How can a binder cover exposed hydrophobic side chains while satisfying the charged and polar groups among them? This site on rat lymphocyte antigen 6 complex locus protein G5c poses that problem across a set of strands and a phenylalanine-bearing loop. The binder is a nanobody, and both chains are numbered sequentially, not by an antibody scheme. All structures and outcomes here come from computation, not experiment.

Target: DTLLDIPSQSPPLNQYLHCYRCLLETEELGCLLGSDTCLTPLGSTCVTLHIKNSSGFNVMVSDCRNKEQMVDCSYTRASPVFGFWIFYQCCFLDFCNNPKNRKNTMH

Starting binder: EVQLVESGGGLVQPGRSLTLSCAASGSDFILDIMGWYRQAPGKQRELVAAILIGFTNYADSVKGRFTISRDNAKNSIYLQMNSLRPEDTALYYCAREDVDDPDTPYWGQGTQVTVSS

Structure prediction before any mutation:
């Protein structure tokens, strides 16, 4: 569910992937910290990190990741030091990690 | 290079409170997982509390008595320890981990907390 519409007539920016950025999001309240956008070079990814603690409460982080920061997008990992579970969800089109693209495509 | 500087330890009587602080210097990482471990004499190191952004995790033995908090402007975390018991006596370590590489934690040197009459 990663459909984005990027103008091809913006040459300086056509070398970049545009992502939604939110540093703290909950399903109930939406973005609570840092609702913005970020740029990363083409070939990189937009991410949504799903972070769960041992009580089952869960939050999301949306951000850009460049190639050096990319993790295996197909796996789930625990943080054994602190007891958090982190699930990576990657997508590769402009604004694909926007919450509206996850729930609906409202215009 | 990231450095972790702990403070606030000391000798206190049972039932009293202490606040530990840990300042992180170097690169500024709002997505860092930070927290506290402790090690009592003759025991293995154990997790006390952790925070990622505002999302927290606590050991069962400290729930309701200890509170972790974060001040992003000072790049610091705090552990408010209320209703201290003799079994809370330990060397308390600050720890930090990048959310993208959680297998490589950074550790502070530790600050001693001693709870006794």
């Amino acid at each position: 569910d990663t459909l984005l519409d990027i103008p091809s007539q913006s040459p300086p920016l056509n070398q970049y992937l545009h992502c939604y950025r939110c540093l703290l999001e909950t399903e109930e309240l939406g973005c609570l910290l840092g609702s913005d956008t970020c740029l990363t070079p083409l070939g990189s990814t937009c991410v949504t990190l799903h972070i769960k603690n041992s009580s089952g409460f869960n939050v999301m982080v949306s951000d850009c990741r460049n190639k050096e920061q990319m993790v295996d997008c197909s796996y789930t990992r625990a943080s054994p030091v602190f007891g958090f579970w982190i699930f990576y969800q990657c997508c590769f089109l402009d604004f694909c990690n926007n919450p509206k693209n996850r729930k609906n495509t409202m215009h | 290079e990231v450095q972790l500087v702990e403070s606030g330890g000391g000798l206190v009587q049972p039932g009293r409170s202490l606040t530990l602080s840990c300042a992180a210097s170097g690169s500024d990482f709002i997505l860092d997982i930070m927290g506290w471990y402790r090690q009592a004499p003759g025991k293995q190191r154990e997790l006390v509390a952790a925070i990622l952004i505002g999302f927290t995790n606590y050991a069962d033995s400290v729930k309701g008595r200890f509170t972790i908090s974060r001040d992003n402007a000072k790049n610091s975390i705090y552990l408010q320890m209320n209703s201290l018991r003799p079994e809370d006596t330990a060397l308390y370590y600050c720890a930090r981990e990048d959310v993208d590489d959680p297998d490589t934690p950074y550790w502070g040197q530790g600050t001693q907390v001693t709870v006794s009459s």

Each variant mutates the reference, the best binder so far, and its mutations are carried forward only where stated.

## Variant 1

Problem: Binder Ile30 grazes target Leu23, and binder Ile53 rests on target Leu24. Would I30S+I53L bind less well than the reference?

Solution: Probably yes, by prediction. Ser30 only brushes target Gln69, and Leu53 shifts to target Val61. Neighbouring binder residues lose contacts with target Ile51, Asn53 and Phe84, which may explain the decline.

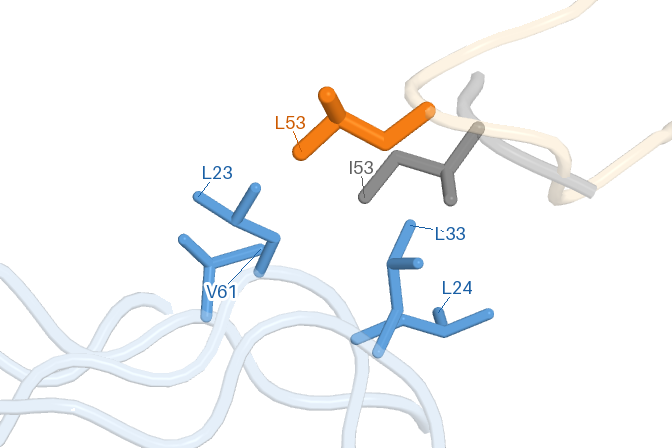
I53L is shown with the old side chain gray, the new one orange, and target Leu23, Leu24, Leu33 and Val61 blue. Each close-up shows one of several predicted models, with close polar atoms joined by dashes; the description keeps to bonds found in a majority of the models.

## Variant 2

Problem: Binder Ile33 touches target Phe82 and Phe84, while binder Phe55 spans a patch including target Ile51, Phe57 and Val59. What happens to binding with I33L+F55H?

Solution: Predicted binding deteriorates. No reliable pose emerges, so contacts cannot explain why.

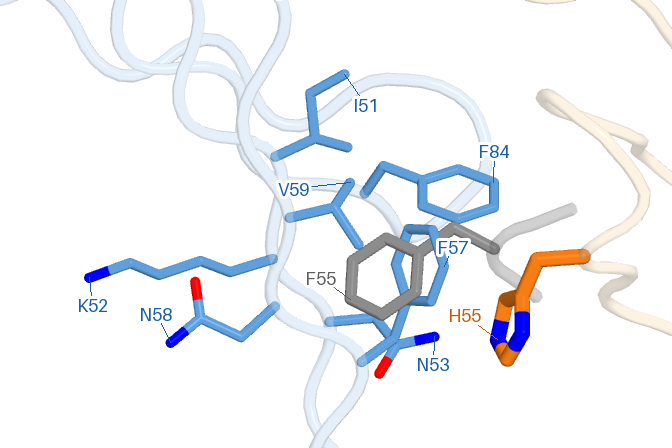
F55H is shown near target Ile51, Phe57 and Val59.

## Variant 3

Problem: Binder Gly35 grazes target Phe82, and binder Asp103 has no steady partner. Is G35I+D103K an improvement or a regression?

Solution: A predicted regression, with no dependable pose. Isoleucine may crowd space that glycine leaves open, but the charge reversal could also matter.

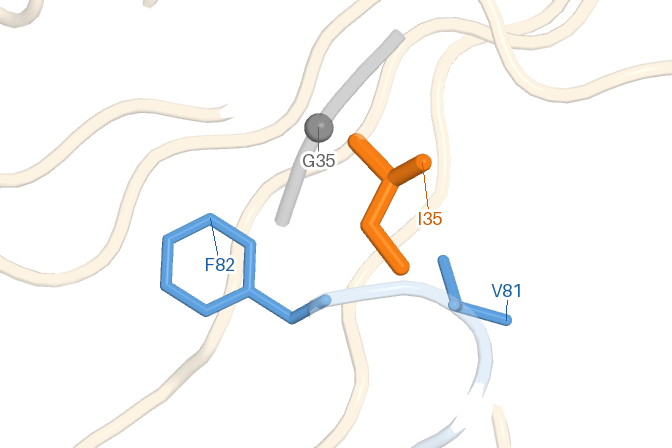
G35I is shown near target Val81 and Phe82.

## Variant 4

Problem: Binder Ile53 meets target Leu24, and binder Phe55 covers the patch around target Phe57. How would I53M+F55Q change engagement?

Solution: Modelled engagement is about unchanged. Gln55 keeps only target Phe57, while Met53 touches both that ring and target Leu24, perhaps compensating.

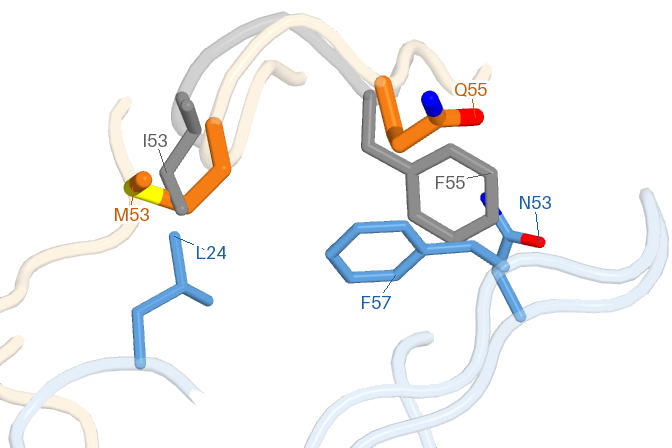
I53M+F55Q is shown near target Leu24, Asn53 and Phe57, with the old binder laid onto the new pose.

## Variant 5

Problem: Binder Met34 scarcely reaches target Phe82, while binder Phe55 touches target Ile51, Phe57, Val59 and Phe84, among others. Would M34L+F55L bind less well than the reference?

Solution: No, it is predicted to bind far better and becomes the reference. Leu34 stays marginal, and Leu55 retains target Ile51, Lys52, Asn53, Phe57 and Val59. A smaller hydrophobic side chain may fit this patch more comfortably, but no new contact explains the gain, and neither mutation is tested alone.

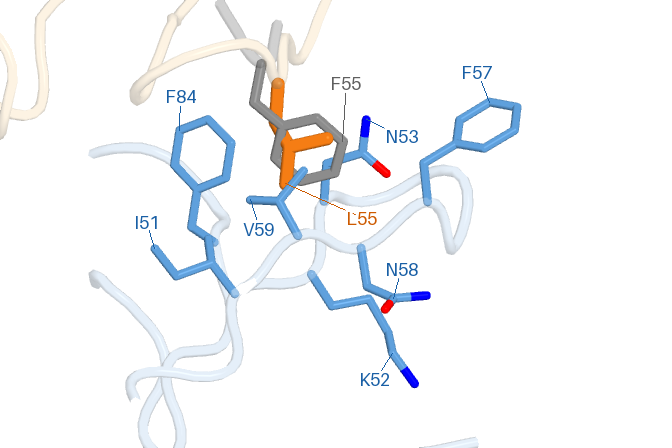
F55L is shown near target Ile51, Phe57, Val59 and Phe84.

## Variant 6

Problem: Binder Ile53 touches target Leu24 and Val61. Binder Glu97 hydrogen-bonds to target Ser79 and lies against Val81 and Phe82. What happens to binding with I53L+E97Q?

Solution: Predicted binding stays level. Leu53 packs more loosely, and Gln97 keeps target Ser79 and Phe82, suggesting that its position needs no charge.

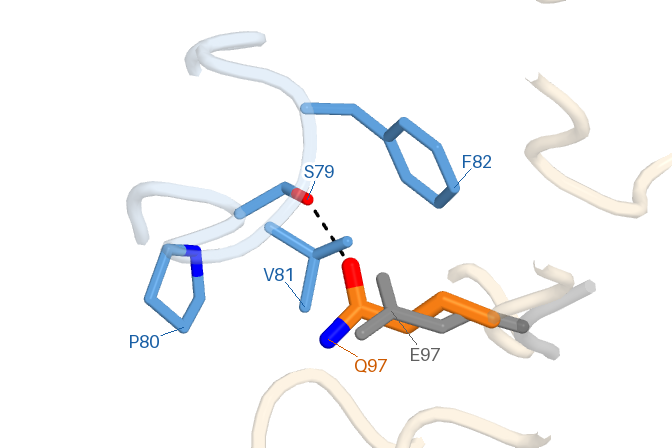
E97Q is shown near target Ser79 through Phe82.

## Variant 7

Problem: Binder Asp100 forms a salt bridge with target Arg65 and a hydrogen bond with Tyr88. Binder Pro102 touches target Arg77 and Ser79. Is D100Y+P102L an improvement or a regression?

Solution: A predicted improvement, and the new reference. Tyr100 lies against target Val47, Leu49, Arg65 and Asn66 and hydrogen-bonds to Asp63. Leu102 adds target Pro80, and binder Asp103 forms a salt bridge with target Arg77. Broader packing and new polar pairings plausibly outweigh those lost.

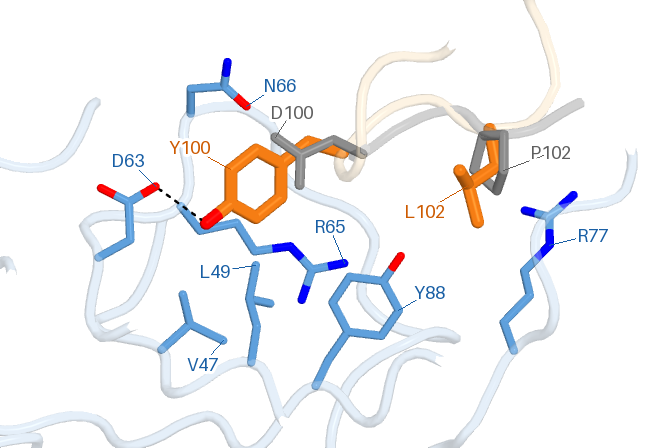
D100Y+P102L is shown near target Leu49, Asp63, Arg65 and Arg77.

## Variant 8

Problem: Binder Ile53 rests on target Leu24, and binder Asp98 makes no lasting contact. How would I53L+D98N change engagement?

Solution: It slightly strengthens modelled engagement and becomes the reference. Leu53 moves to target Val59, Asn98 remains unengaged, and binder Leu102 gains target Ile86. That packing may help, though I53L brings no gain in its earlier pairings.

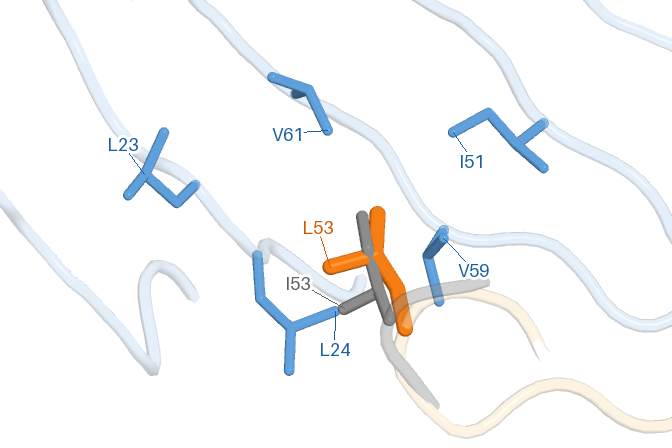
I53L is shown near target Leu24, Val59 and Val61.

## Variant 9

Problem: Binder Ile30 touches target Leu23, and binder Glu97 engages target Ser79, Val81 and Phe82. Would I30D+E97S bind less well than the reference?

Solution: No, it is expected to bind about as well. Asp30 keeps target Leu23, while Ser97 merely grazes target Phe82. The hydrogen bond to target Ser79 appears dispensable.

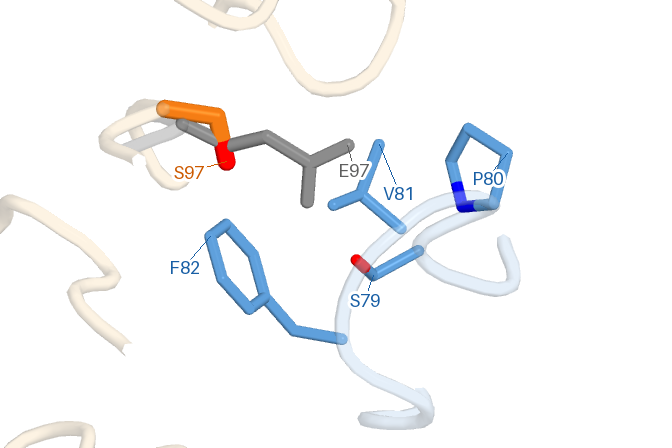
E97S is shown near target Ser79 through Phe82.

## Variant 10

Problem: Binder Ile33 touches target Phe82 and Phe84, and binder Leu102 touches target Arg77, Ser79 and Ile86. What happens to binding with I33A+L102P?

Solution: Computed binding stays level. Ala33 still reaches both rings, while Pro102 keeps only target Arg77. This hints that binder Tyr100 contributes more to variant 7's gain.

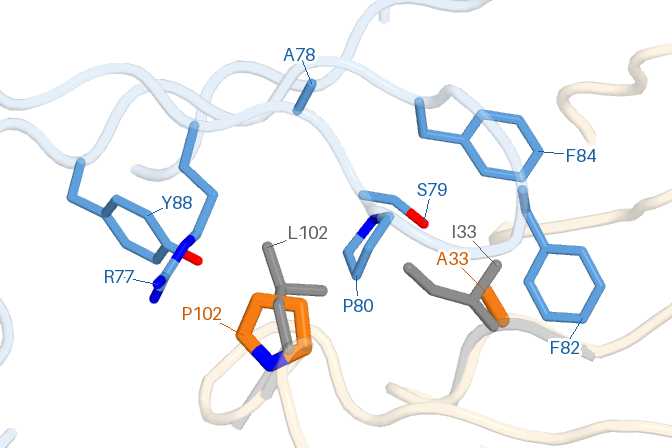
I33A+L102P is shown near target Arg77, Phe82 and Phe84.

## Variant 11

Problem: Binder Ile30 lies against target Leu23, and binder Ile33 against target Phe82 and Phe84. Is I30R+I33A an improvement or a regression?

Solution: Neither; it is predicted to perform on par. Ala33 keeps both contacts. Arg30 hydrogen-bonds to the backbone of target Leu23 but approaches target Arg21, so attraction and repulsion may cancel.

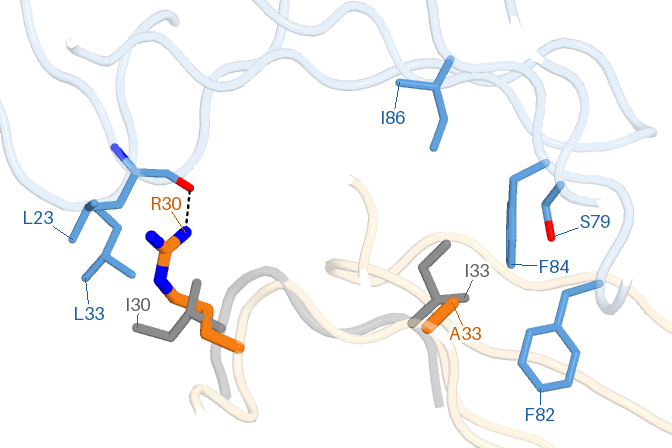
I30R+I33A is shown near target Leu23, Phe82 and Phe84.

## Variant 12

Problem: Binder Ile30 touches target Leu23, while binder Asn98 has no steady partner. How would I30D+N98H change engagement?

Solution: Predicted engagement is essentially unchanged. Asp30 only brushes target Leu23, and His98 finds no partner, suggesting that both positions are peripheral.

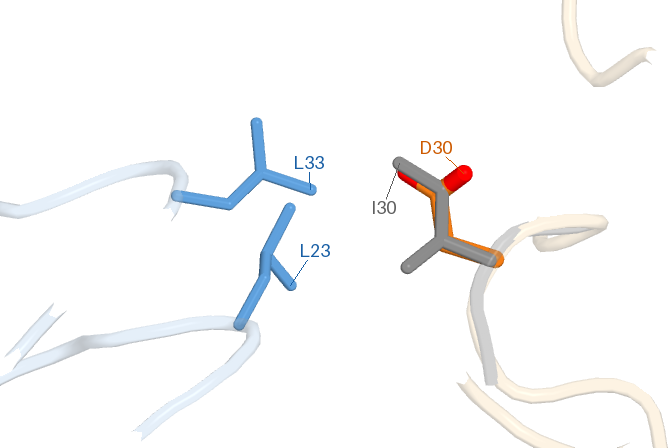
I30D is shown near target Leu23 and Leu33.

## Variant 13

Problem: Binder Ile33 meets target Phe82 and Phe84, and binder Glu97 meets target Ser79, Val81 and Phe82. Would I33A+E97Q bind less well than the reference?

Solution: No, about as well in the model. Those contacts all survive, which probably explains the tolerance, and Gln97 adds target Pro80.

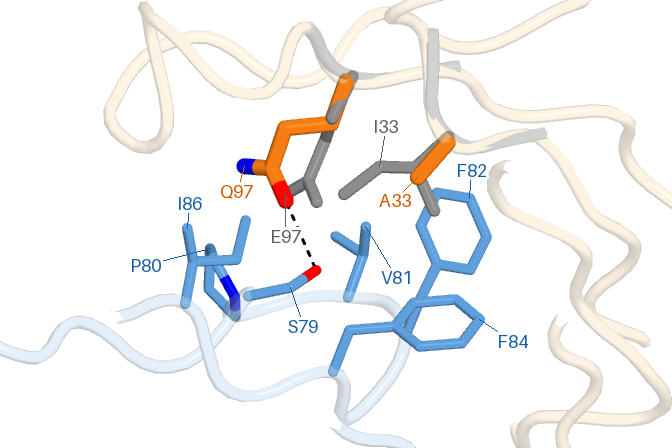
I33A+E97Q is shown near target Ser79, Pro80, Phe82 and Phe84.

## Variant 14

Problem: Binder Ile30 rests on target Leu23, and binder Glu97 hydrogen-bonds to target Ser79. What happens to binding with I30D+E97T?

Solution: Predicted binding deteriorates slightly. Asp30 keeps its contact, Thr97 touches target Val81 and Phe82 without the hydrogen bond, and binder Trp107 loses target Val81. Since serine is tolerated in the otherwise identical variant 9, threonine's branching may be the difficulty.

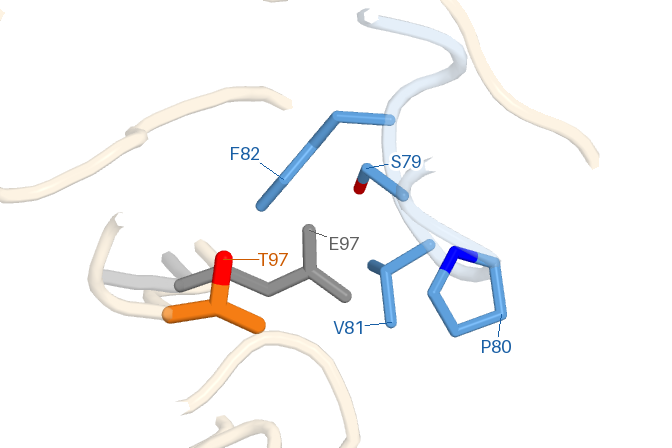
E97T is shown near target Ser79 through Phe82.

## Variant 15

Problem: Binder Gly35 grazes target Phe82, and binder Glu97 engages target Ser79, Val81 and Phe82. Is G35Y+E97Y an improvement or a regression?

Solution: A large predicted regression. Both tyrosines touch target Val81, but binder Tyr37 loses its hydrogen bond to that residue's backbone and its packing with target Val81 and Phe82. The added rings probably displace the target loop from its seat.

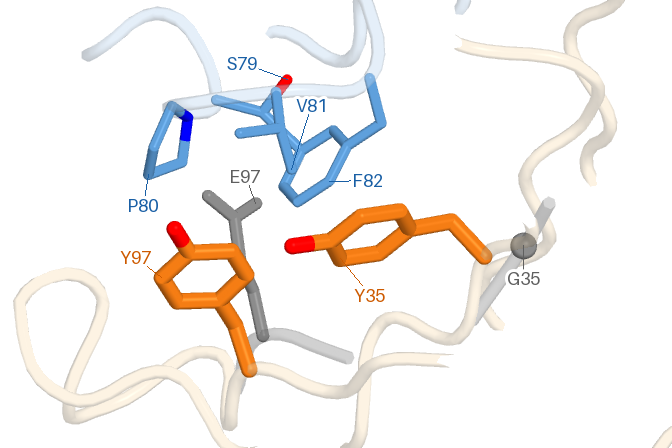
G35Y+E97Y is shown near target Ser79 through Phe82.

## Variant 16

Problem: Binder Leu55 covers the patch around target Phe57, and binder Ala95 touches target Phe82. How would L55I+A95E change engagement?

Solution: It weakens modelled engagement. Ile55 trades target Asn53 and Asn58 for Phe84, and binder Pro105 and Trp107 lose target Val81. Glu95 places a charge against target Phe82, probably at a desolvation cost, though either mutation could be responsible.

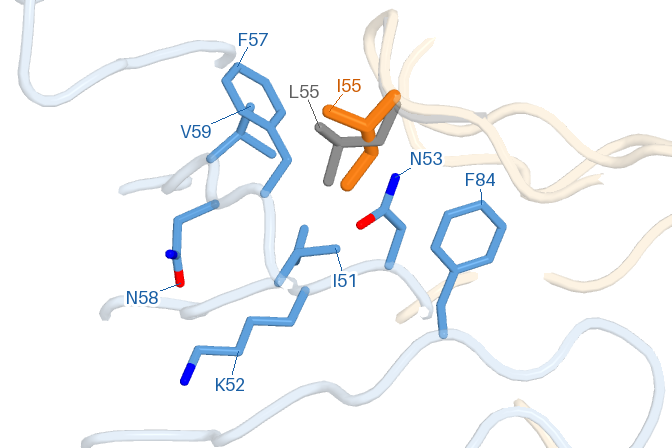
L55I is shown near target Asn53, Phe57, Asn58 and Phe84.

## Variant 17

Problem: Binder Leu34 grazes target Phe82, and binder Ala95 rests against the same ring. Would L34D+A95V bind less well than the reference?

Solution: No, it is predicted to bind about as well. Val95 preserves the nonpolar contact, and Asp34 stays marginal. Binder position 34 probably faces inward, where a charge could still harm folding.

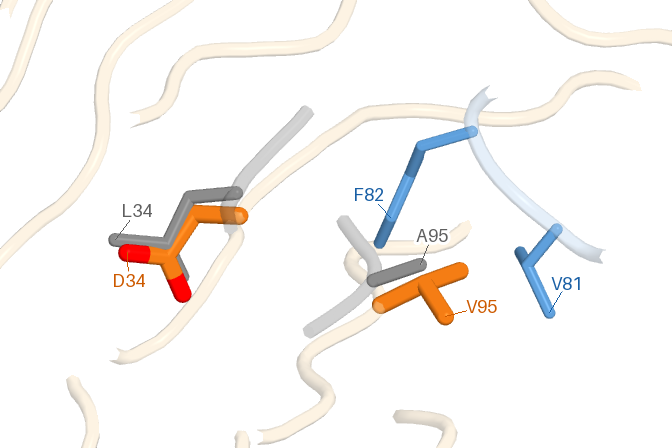
L34D+A95V is shown near target Val81 and Phe82.

## Variant 18

Problem: Binder Ile33 touches target Phe82 and Phe84, while binder Leu34 hardly reaches the former. What happens to binding with I33V+L34F?

Solution: Computed binding deteriorates slightly. Both positions keep their contacts, but binder Tyr37 loses target Phe82. Because alanine is tolerated at binder position 33, the bulk of Phe34 is the likelier cause.

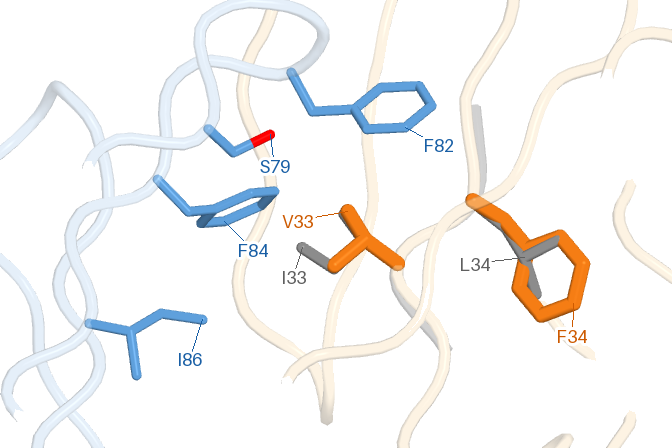
I33V+L34F is shown near target Phe82 and Phe84.

## Variant 19

Problem: Binder Ala50 touches target Phe82 and Phe84, and binder Glu97 engages target Ser79, Val81 and Phe82. Is A50M+E97I an improvement or a regression?

Solution: A predicted regression. Met50 keeps only target Phe84, and Ile97 only target Phe82, which loses its packing with binder Ile33 and Tyr37. Methionine's length or isoleucine's branching may distort the pocket around that ring.

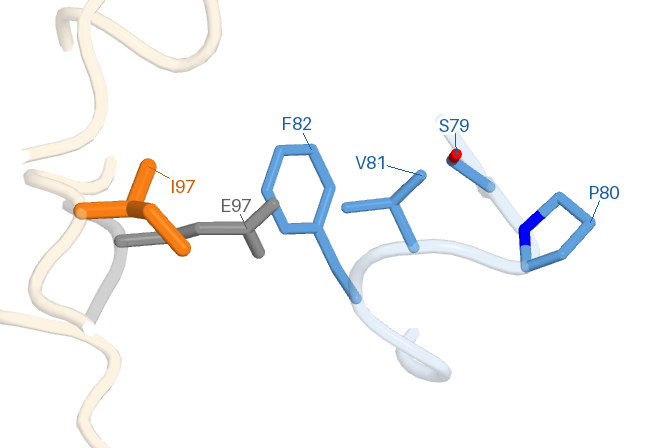
E97I is shown near target Ser79 through Phe82.

## What the target asks of a binder

The best design is variant 8, which carries M34L+I53L+F55L+D98N+D100Y+P102L and is predicted to bind far better than the start.

Final binder: EVQLVESGGGLVQPGRSLTLSCAASGSDFILDILGWYRQAPGKQRELVAAILLGLTNYADSVKGRFTISRDNAKNSIYLQMNSLRPEDTALYYCARENVYDLDTPYWGQGTQVTVSS

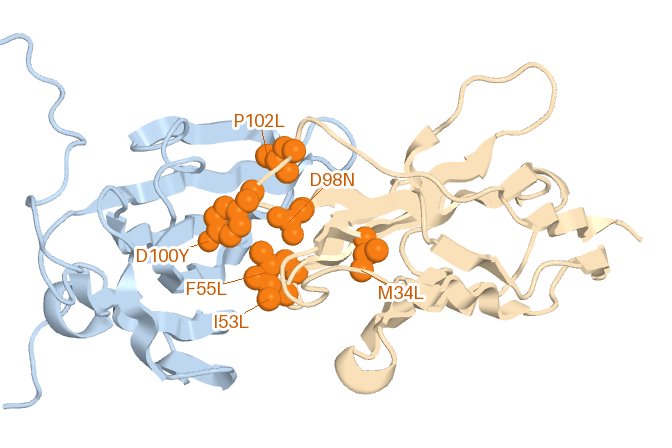
The final complex shows the target in pale blue, the binder in pale orange and the mutated side chains as orange spheres.

The predictions favor a roomy, largely nonpolar pocket for target Val81, Phe82 and Phe84. Binder Ile33, Tyr37, Leu47, Ala50, Ala95, Pro105 and Trp107 line it, while binder Tyr37 and Asn57 hydrogen-bond to the target backbone. Alanine also serves at binder position 33 and valine at 95, and position 97 accepts glutamate, glutamine or serine.

Along the target strands, they favor binder Leu55, introduced with Leu34, against target Ile51, Phe57 and Val59. They also favor binder Tyr100, introduced with Leu102, which offers a ring to target Leu49 and Arg65 and a hydrogen bond to target Asp63. Binder positions 30 and 98 appear more permissive.

The predictions argue against crowding or charging the pocket. Bulk at binder positions 34, 35 or 50, a charge at 95, and aromatic or beta-branched residues at 97 all accompany weaker modelled binding, although each comes paired with another mutation.